The target is the Legionella N-acetyltransferase ats1, or possibly one domain of it: MQKFVRAATVEDLDFIYSSLQEDLKEQGVLHRFSYSKEDFRKAIFCDNPLAFFLILIMNEQRAGFVNYTMDNRNFTVNFPSKNLYINDLYVKKSYRRMKGATLLMEKIKEIAIKNSCGRIEGFVLADNTVSLAFYQKYMRAKIISDGLHYMRLEVNPSSNAPT

The starting binder is a nanobody, numbered sequentially along its chain: QVQLVESGGGSVQAGGSLRLSCAASGVIDGIVLMGWFRQAPGKQREFVAAIRLLGGRTYYADSVKGRFTITRDNAKNTMYLQMDSLKPEDTAVYYCNALEKRIFRGYKAYWGQGTQVTVSS

Here is the predicted structure of the unmutated complex.
């Protein structure tokens, strides 16, 4: 019944650590995750985190997360601002179809605006038709088929308007 | 760091068959998905087929289901697209694609140079 999104704290460490490992295991690439829990804590809950995490709470339970980064690399005449990159968006299967992904993305959009990001970007696997429909229809993101599907949501109005 | 080399494109009459190959090399232990996209003249690039490296699950665009088969030879790090019952509408440049999972940075896509498939009436 109650649903909200908050920034992660160190108290979320066990949830994030185990959930990331499960997601990577399902993709067949857990072997590339070499952080111990203590190394992960130091990398994420510090002054210059490698990534930022938001926690989805549903019915007083941790139901999912999104992790993201921000990057200045795309400064050009045509795109003179930061990007917010979504690395993972995960909602536990039992909490899916309850608008958790919507809440996570609404918070991401708020953060992008606050930090003067001009774009929110990420990849969506070609076999993930649910996420593709969500991004296209609900979030009105462009799907750029320059690979697996690349999601791009323009963050209006300050950085993407020609005028 | 991942290189994709395509082969097997060409011209064929409608109803014919072609087999595309895509050999992957370099640091490939982070690749989670490989697939094929195609682009016809004047159209946007579109998804054709994909295969998960873990478990080998396959996925197809509706327009090619039952006619195209994607497979992978793990020992050779090579992906194949068997295209049967070809139609003029299948005429396009076909691109091999691989997706690497990047820890804390989502995914990185790798592309081949493309191979032309032409299907004549």
């Amino acid at each position: 019944m109650q649903k909200f999104v908050r920034a992660a704290t160190v108290e979320d460490l066990d949830f994030i650590y185990s959930s990331l490992q499960e997601d990577l295991k399902e993709q067949g690439v857990l072997h590339r995750f070499s952080y111990s829990k203590e190394d992960f804590r130091k990398a994420i809950f510090c002054d210059n985190p490698l990534a930022f995490f938001l926690i989805l709470i549903m019915n007083e339970q941790r139901a999912g997360f999104v992790n993201y980064t921000m990057d200045n690399r795309n400064f050009t005449v045509n795109f003179p601002s930061k990007n917010l990159y979504i690395n993972d968006l995960y909602v536990k299967k039992s909490y899916r179809r309850m608008k958790g992904a919507t809440l996570l993305m609404e918070k991401i959009k708020e953060i992008a605006i606050k930090n003067s990001c001009g774009r929110i970007e990420g990849f969506v696997l070609a076999d993930n038709t649910v996420s593709l429909a969500f991004y296209q229809k609900y979030m009105r993101a462009k799907i750029i088929s320059d690979g697996l599907h690349y999601m791009r949501l323009e963050v209006n109005p300050s950085s993407n308007a020609p005028t | 760091q991942v290189q994709l080399v395509e082969s097997g494109g060409g011209s064929v009459q409608a109803g014919g068959s072609l087999r595309l190959s895509c050999a992957a090399s370099g640091v490939i232990d982070g690749i989670v998905l490989m697939g094929w996209f195609r682009q016809a003249p004047g159209k946007q690039r579109e998804f054709v087929a994909a295969i998960r490296l873990l478990g080998g699950r396959t996925y197809y665009a509706d327009s090619v289901k039952g006619r195209f088969t994607i497979t992978r030879d793990n020992a050779k790090n090579t992906m194949y697209l068997q295209m049967d019952s070809l139609k003029p509408e299948d005429t396009a440049v076909y691109y091999c694609n691989a997706l690497e999972k990047r820890i804390f940075r989502g995914y990185k896509a790798y592309w081949g140079q493309g191979t032309q498939v032409t299907v004549s009436s």

All structures here, and all gains and losses, are computed estimates rather than measurements.

Round 1 applies D29H/F104M/R105H to the starting template and is inferior by the score. Asp29 in CDR1 normally forms a salt bridge with the target's Arg32, while Phe104 in CDR3 nestles against the target's Tyr35, Phe40 and Ile44. The variant cannot be placed reliably. Losing a charge pair and an aromatic ring may outweigh any relief from removing binder Arg105, which lies near the target's like-charged Arg73.

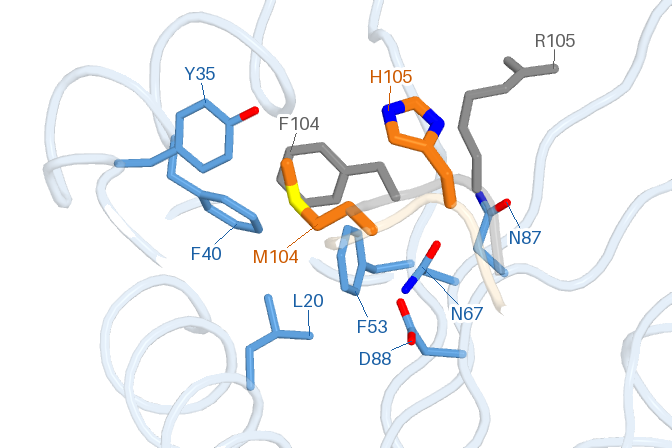
F104M and R105H, with old side chains in gray, new ones in orange and target residues, including Tyr35, Phe40 and Asn87, in blue. Only one of the repeated predictions is pictured each time, with dashes for its possible hydrogen bonds; the text counts only contacts that most of the models share.

With D29A/Y59D in round 2, computed binding goes down, and the pose is uncertain. Alanine cannot keep the salt bridge to target Arg32. In CDR2, aspartate replaces a ring that rested on the target's Asp127, so repulsion between acids may contribute.

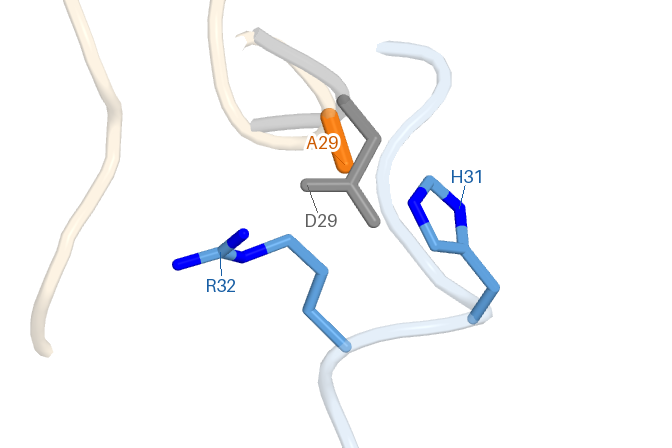
D29A laid onto the template's pose, beside target His31 and Arg32.

Round 3, G30M/N97Y, is predicted to destabilize the complex. The template's Gly30 only grazes the target's Val29 and Arg32, and its Asn97, at the base of CDR3, meets target Gly147. Both swaps add bulk that may not fit, though no dependable pose emerges to check this.

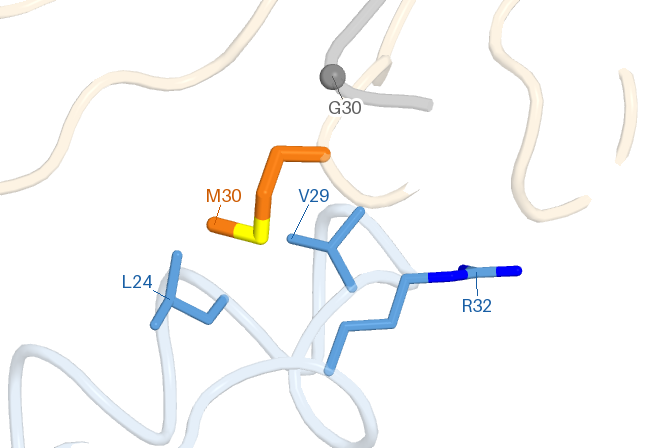
G30M near target Leu24, Val29 and Arg32.

G30R/Y107P makes round 4 inferior by the score, with no clear docking position. Tyr107 in CDR3 hydrogen-bonds to the target's Gln27 and lies against its Phe123 and Leu125. Proline has neither the hydroxyl nor the reach for that job, and the new arginine could repel target Arg32.

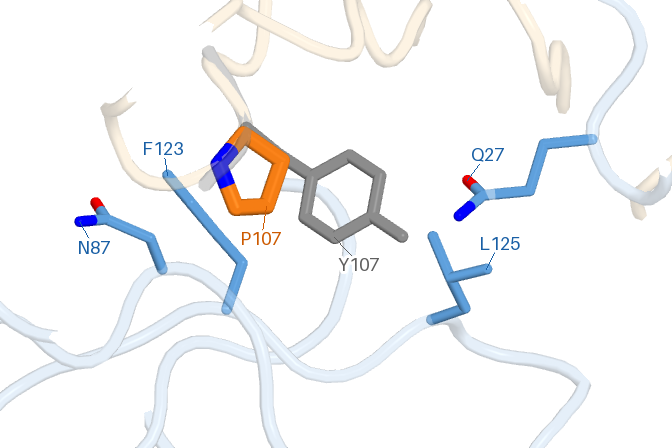
Y107P overlaid on the template's pose, with target Gln27, Phe123 and Leu125.

In round 5, G30S/Y107A, computed binding falls and the placement is again unresolved. Serine is a modest addition to CDR1, so stripping the binder's Tyr107 of its ring is the likelier cause, although the swaps are not tested separately.

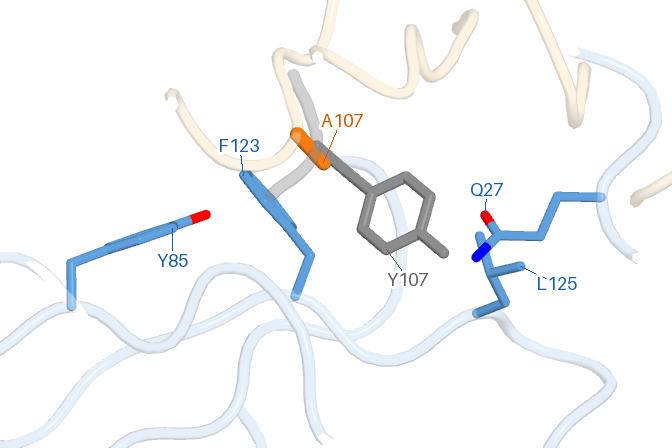
Y107A facing target Gln27, Phe123 and Leu125.

Round 6 combines L33I/R105F/Y107L, which is expected to destabilize the complex and yields no trustworthy pose. Isoleucine reshapes a CDR1 side chain that touched target Leu125, and phenylalanine removes the charge near target Arg73. Leucine keeps binder position 107 hydrophobic but cannot hydrogen-bond to target Gln27 as tyrosine did, suggesting that greasiness alone is insufficient.

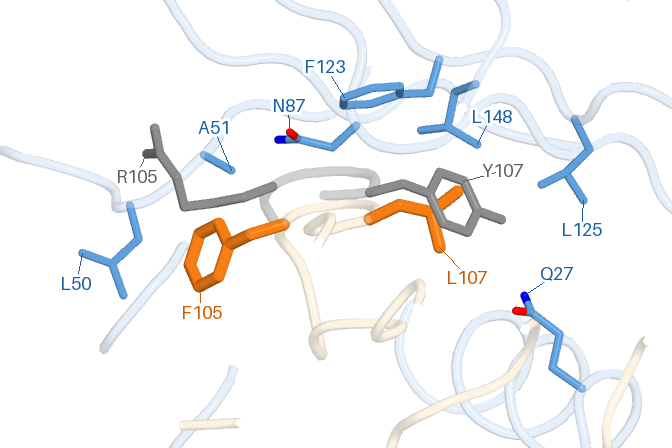
Y107L and R105F among target Gln27, Leu50, Phe123 and Leu125.

Round 7 brings N97G/A98G, and computed binding rises sharply. This becomes the template. Binder Asn97 had touched target Gly147, Ala98 had no lasting partner, and neither glycine holds a contact. As the pose shifts, other interactions disappear, including the salt bridge from binder Arg52 to target Asp127. The contacts do not explain the gain; perhaps a more flexible base lets CDR3 settle better.

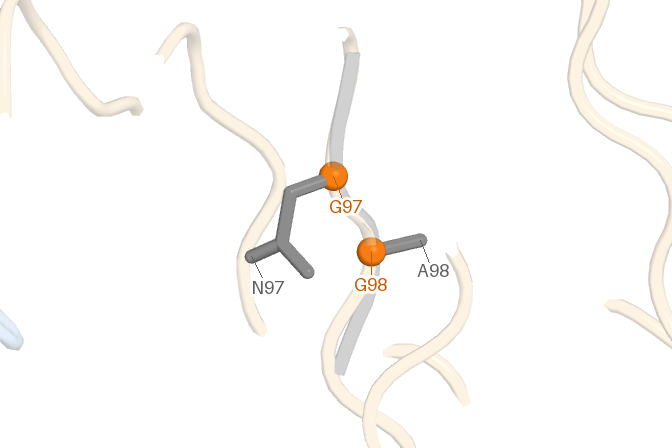
N97G and A98G, with the old binder laid onto the new pose and no target residue close enough to draw.

Y59G/E100P/I103M, in round 8, is far inferior to that template by the score and has no reliable placement. The binder's Tyr59 was only skimming the target, but its Glu100 paired with target Arg32, and its Ile103 fitted against target Leu24, Arg32 and Phe33. Proline erases the charge and constrains the CDR3 backbone, while methionine replaces a compact, branched side chain with a floppier one.

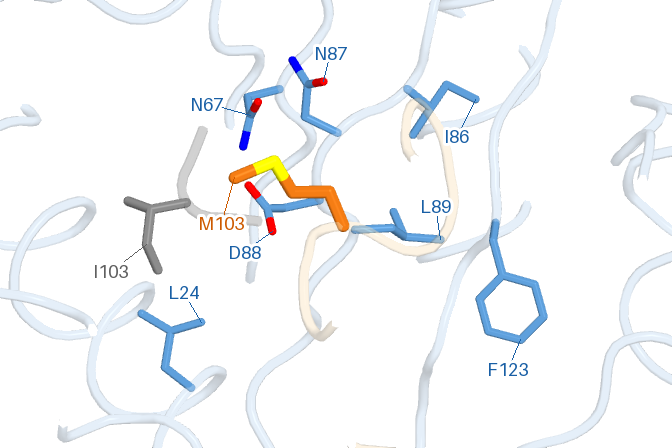
I103M laid onto the template's pose, with target Leu24, Asn87 and Asp88.

For round 9 the swaps are R57K/E100R, and computed binding drops steeply. The binder docks differently. Its Arg57 had only brushed target Asn128, and lysine makes no lasting contact. The more probable culprit is binder position 100, where a salt bridge to target Arg32 turns into two positive charges side by side.

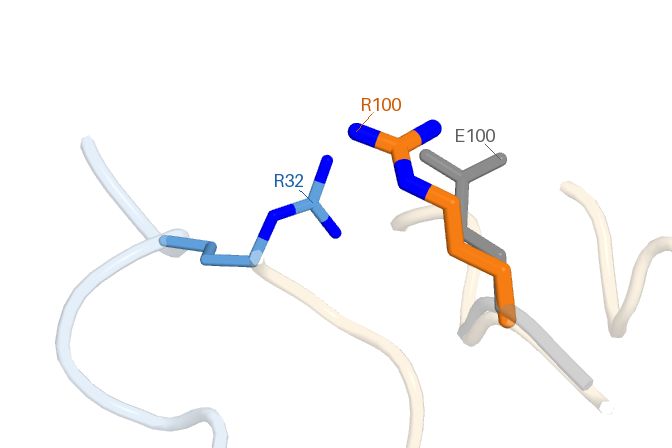
E100R next to target Arg32.

Round 10, L99V/I103W, is predicted to destabilize the complex greatly. Yet valine reaches the target's Phe123, Leu125 and Leu148, where leucine had no consistent contact, and tryptophan spreads beyond isoleucine's footprint to target Tyr17, Tyr35 and Phe40. The pose shifts, however, and binder Lys101, Phe104 and Gly106 lose their hydrogen bonds to target Asn87. The larger ring may be prying CDR3 out of alignment.

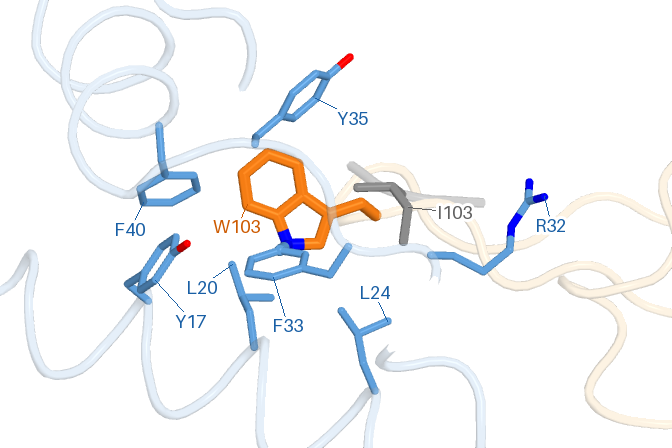
I103W among target Tyr17, Leu24, Phe33, Tyr35 and Phe40.

The score rates L54Y/R57T/G97N, round 11, as much inferior. In CDR2, tyrosine covers the same target residues as leucine, Gln27 and Gly28, while threonine gives up a faint touch on target Asn128. The restored asparagine finds no stable partner. The shifted pose even recovers the salt bridge from binder Arg52 to target Asp127, so contacts offer little explanation. The result is consistent with Gly97 mattering to the binder, without proving it.

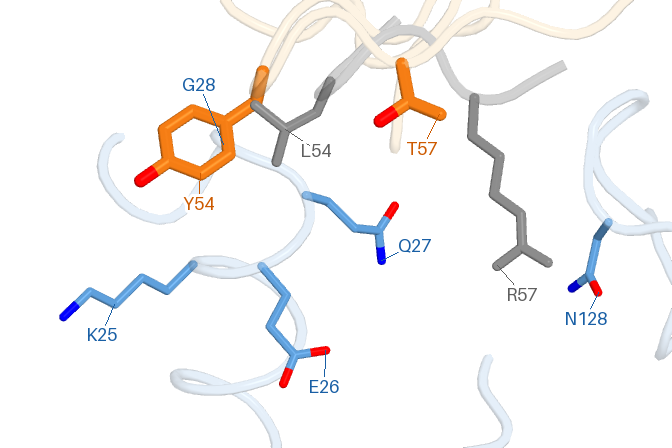
L54Y and R57T near target Gln27, Gly28 and Asn128.

Round 12 tries K101Q/I103Y, and computed binding plunges, leaving the pose undetermined. The template's Lys101 lies along the target's Leu24 and Val29, hydrogen-bonds to its Asn87 backbone and forms a salt bridge with its Asp88. Neutral glutamine cannot supply that charge, and tyrosine may be too bulky for the space binder Ile103 occupies.

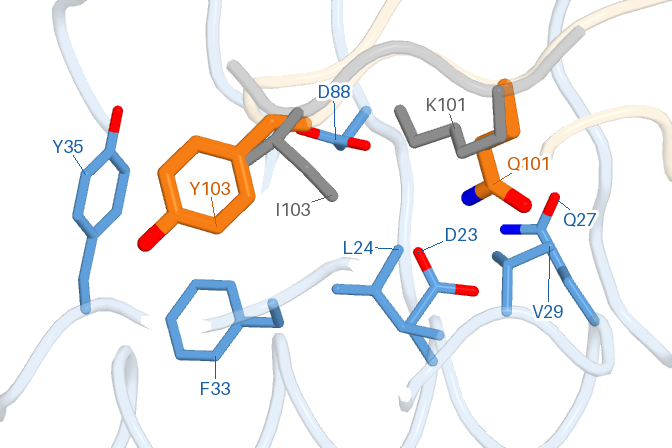
K101Q and I103Y overlaid on the template's pose, with target Leu24, Val29, Phe33 and Asp88.

L99I/G106L/Y107V follows in round 13 and is predicted to destabilize the complex severely, with no convincing pose. Binder Leu99 had no regular contact to lose. Its Gly106, though, makes a backbone hydrogen bond to target Asn87, a close approach that leucine might obstruct. Valine also lacks the ring and hydroxyl that binder Tyr107 offers to target Phe123 and Gln27.

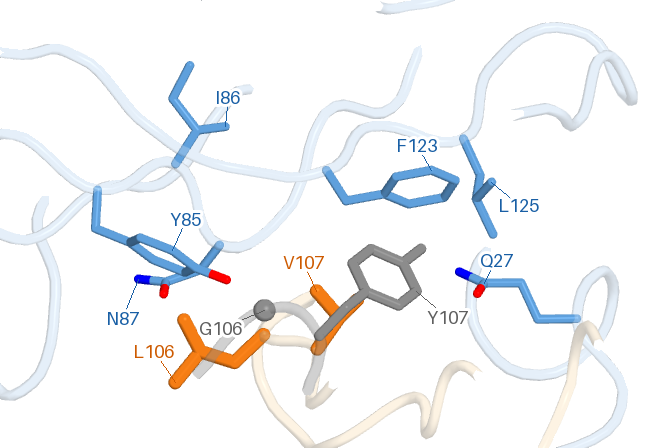
Y107V and G106L laid onto the template's pose, near target Gln27, Asn87 and Phe123.

In round 14, A50K/Y59K/F104L is superior by the score and takes over as the template. Leucine keeps phenylalanine's contacts with target Tyr35 and Phe40 and adds Phe53, while giving up Leu20 and the backbone hydrogen bond to Asn87. The CDR2 lysines replace an alanine that stood clear and a tyrosine that hardly touched. Both only brush target Asp127, though their charge may suit it. The shifted pose also brings framework Phe37 against target Gly147 and Leu148, and no single swap can claim the gain.

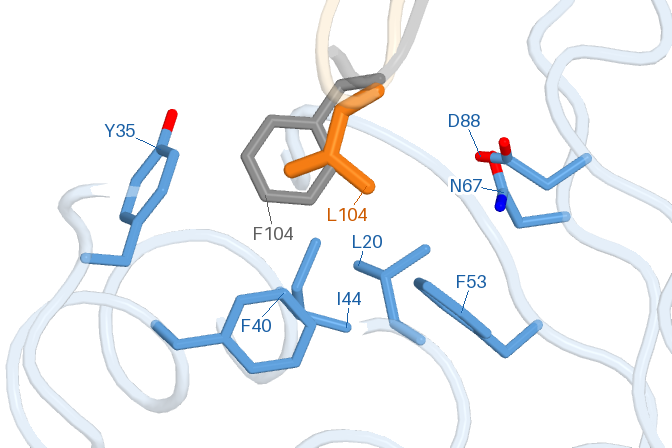
F104L among target Leu20, Tyr35, Phe40 and Phe53.

With L104Y/R105F in round 15, computed binding goes down a long way and the docking becomes uncertain. Binder Arg105 only grazed target Asn87, but Leu104 sat among the target's aromatic rings. Since that patch also accommodates phenylalanine, tyrosine's hydroxyl may be unwelcome, or the new ring at binder position 105 may disturb the loop.

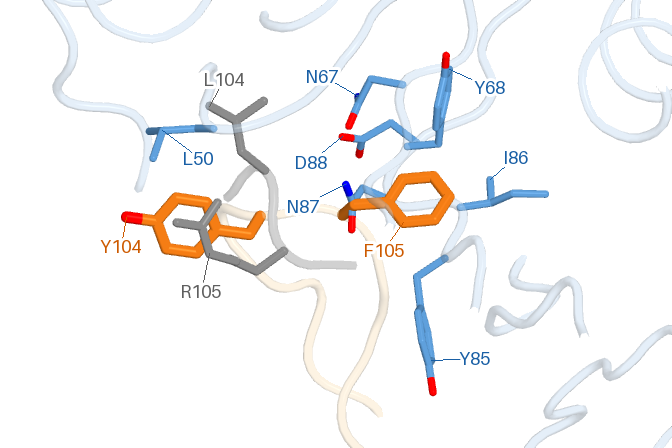
L104Y and R105F overlaid on the template's pose, with target Leu50, Asn67, Asn87 and Asp88.

Round 16, R102I/A109P, is predicted to stabilize the complex, and both swaps are kept. Binder position 102 has no persistent contact before or after, and proline leans on target Phe123 just as alanine did. Nearby, binder Arg105 gains a hydrogen bond to the backbone of target Leu50. Proline may stiffen CDR3 in a useful shape, but its effect cannot be separated from isoleucine's.

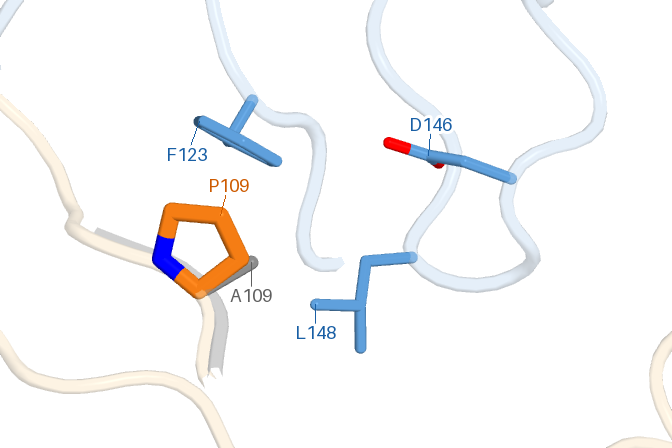
A109P beside target Phe123, Asp146 and Leu148.

That design is the best overall. It carries A50K/Y59K/N97G/A98G/R102I/F104L/A109P, has a confidently modelled interface and is far superior to the start by the score.

Final sequence: QVQLVESGGGSVQAGGSLRLSCAASGVIDGIVLMGWFRQAPGKQREFVAKIRLLGGRTKYADSVKGRFTITRDNAKNTMYLQMDSLKPEDTAVYYCGGLEKIILRGYKPYWGQGTQVTVSS

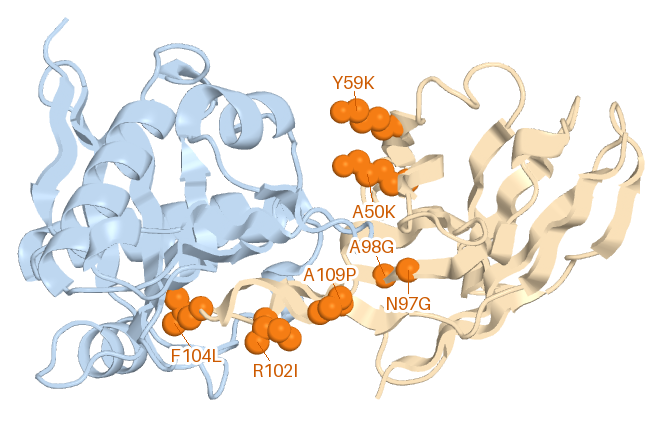
The final complex, with the target in pale blue, the binder in pale orange and side chains that differ from the start as orange spheres.

For this target, the predictions favor an interface carried mainly by CDR3, with matched charges: acids at binder positions 29 and 100 for target Arg32, and lysine at 101 for target Asp88. They favor compact hydrophobic side chains on the binder, with Ile103 against target Leu24 and Phe33, and Leu104 against target Tyr35, Phe40 and Phe53. Binder Tyr107 suits a spot that offers both a hydrogen bond, to target Gln27, and a hydrophobic surface, at target Phe123 and Leu125. The preferred loop has glycines at 97, 98 and 106 and proline at 109, and keeps its hydrogen bonds to target Asn87.

Because the swaps came in groups, each individual preference is an inference. The predictions argue against placing positive charge opposite target Arg32, neutralizing binder Lys101, trimming binder Tyr107 or putting large rings at binder position 103, even when the extra bulk touches more of the target.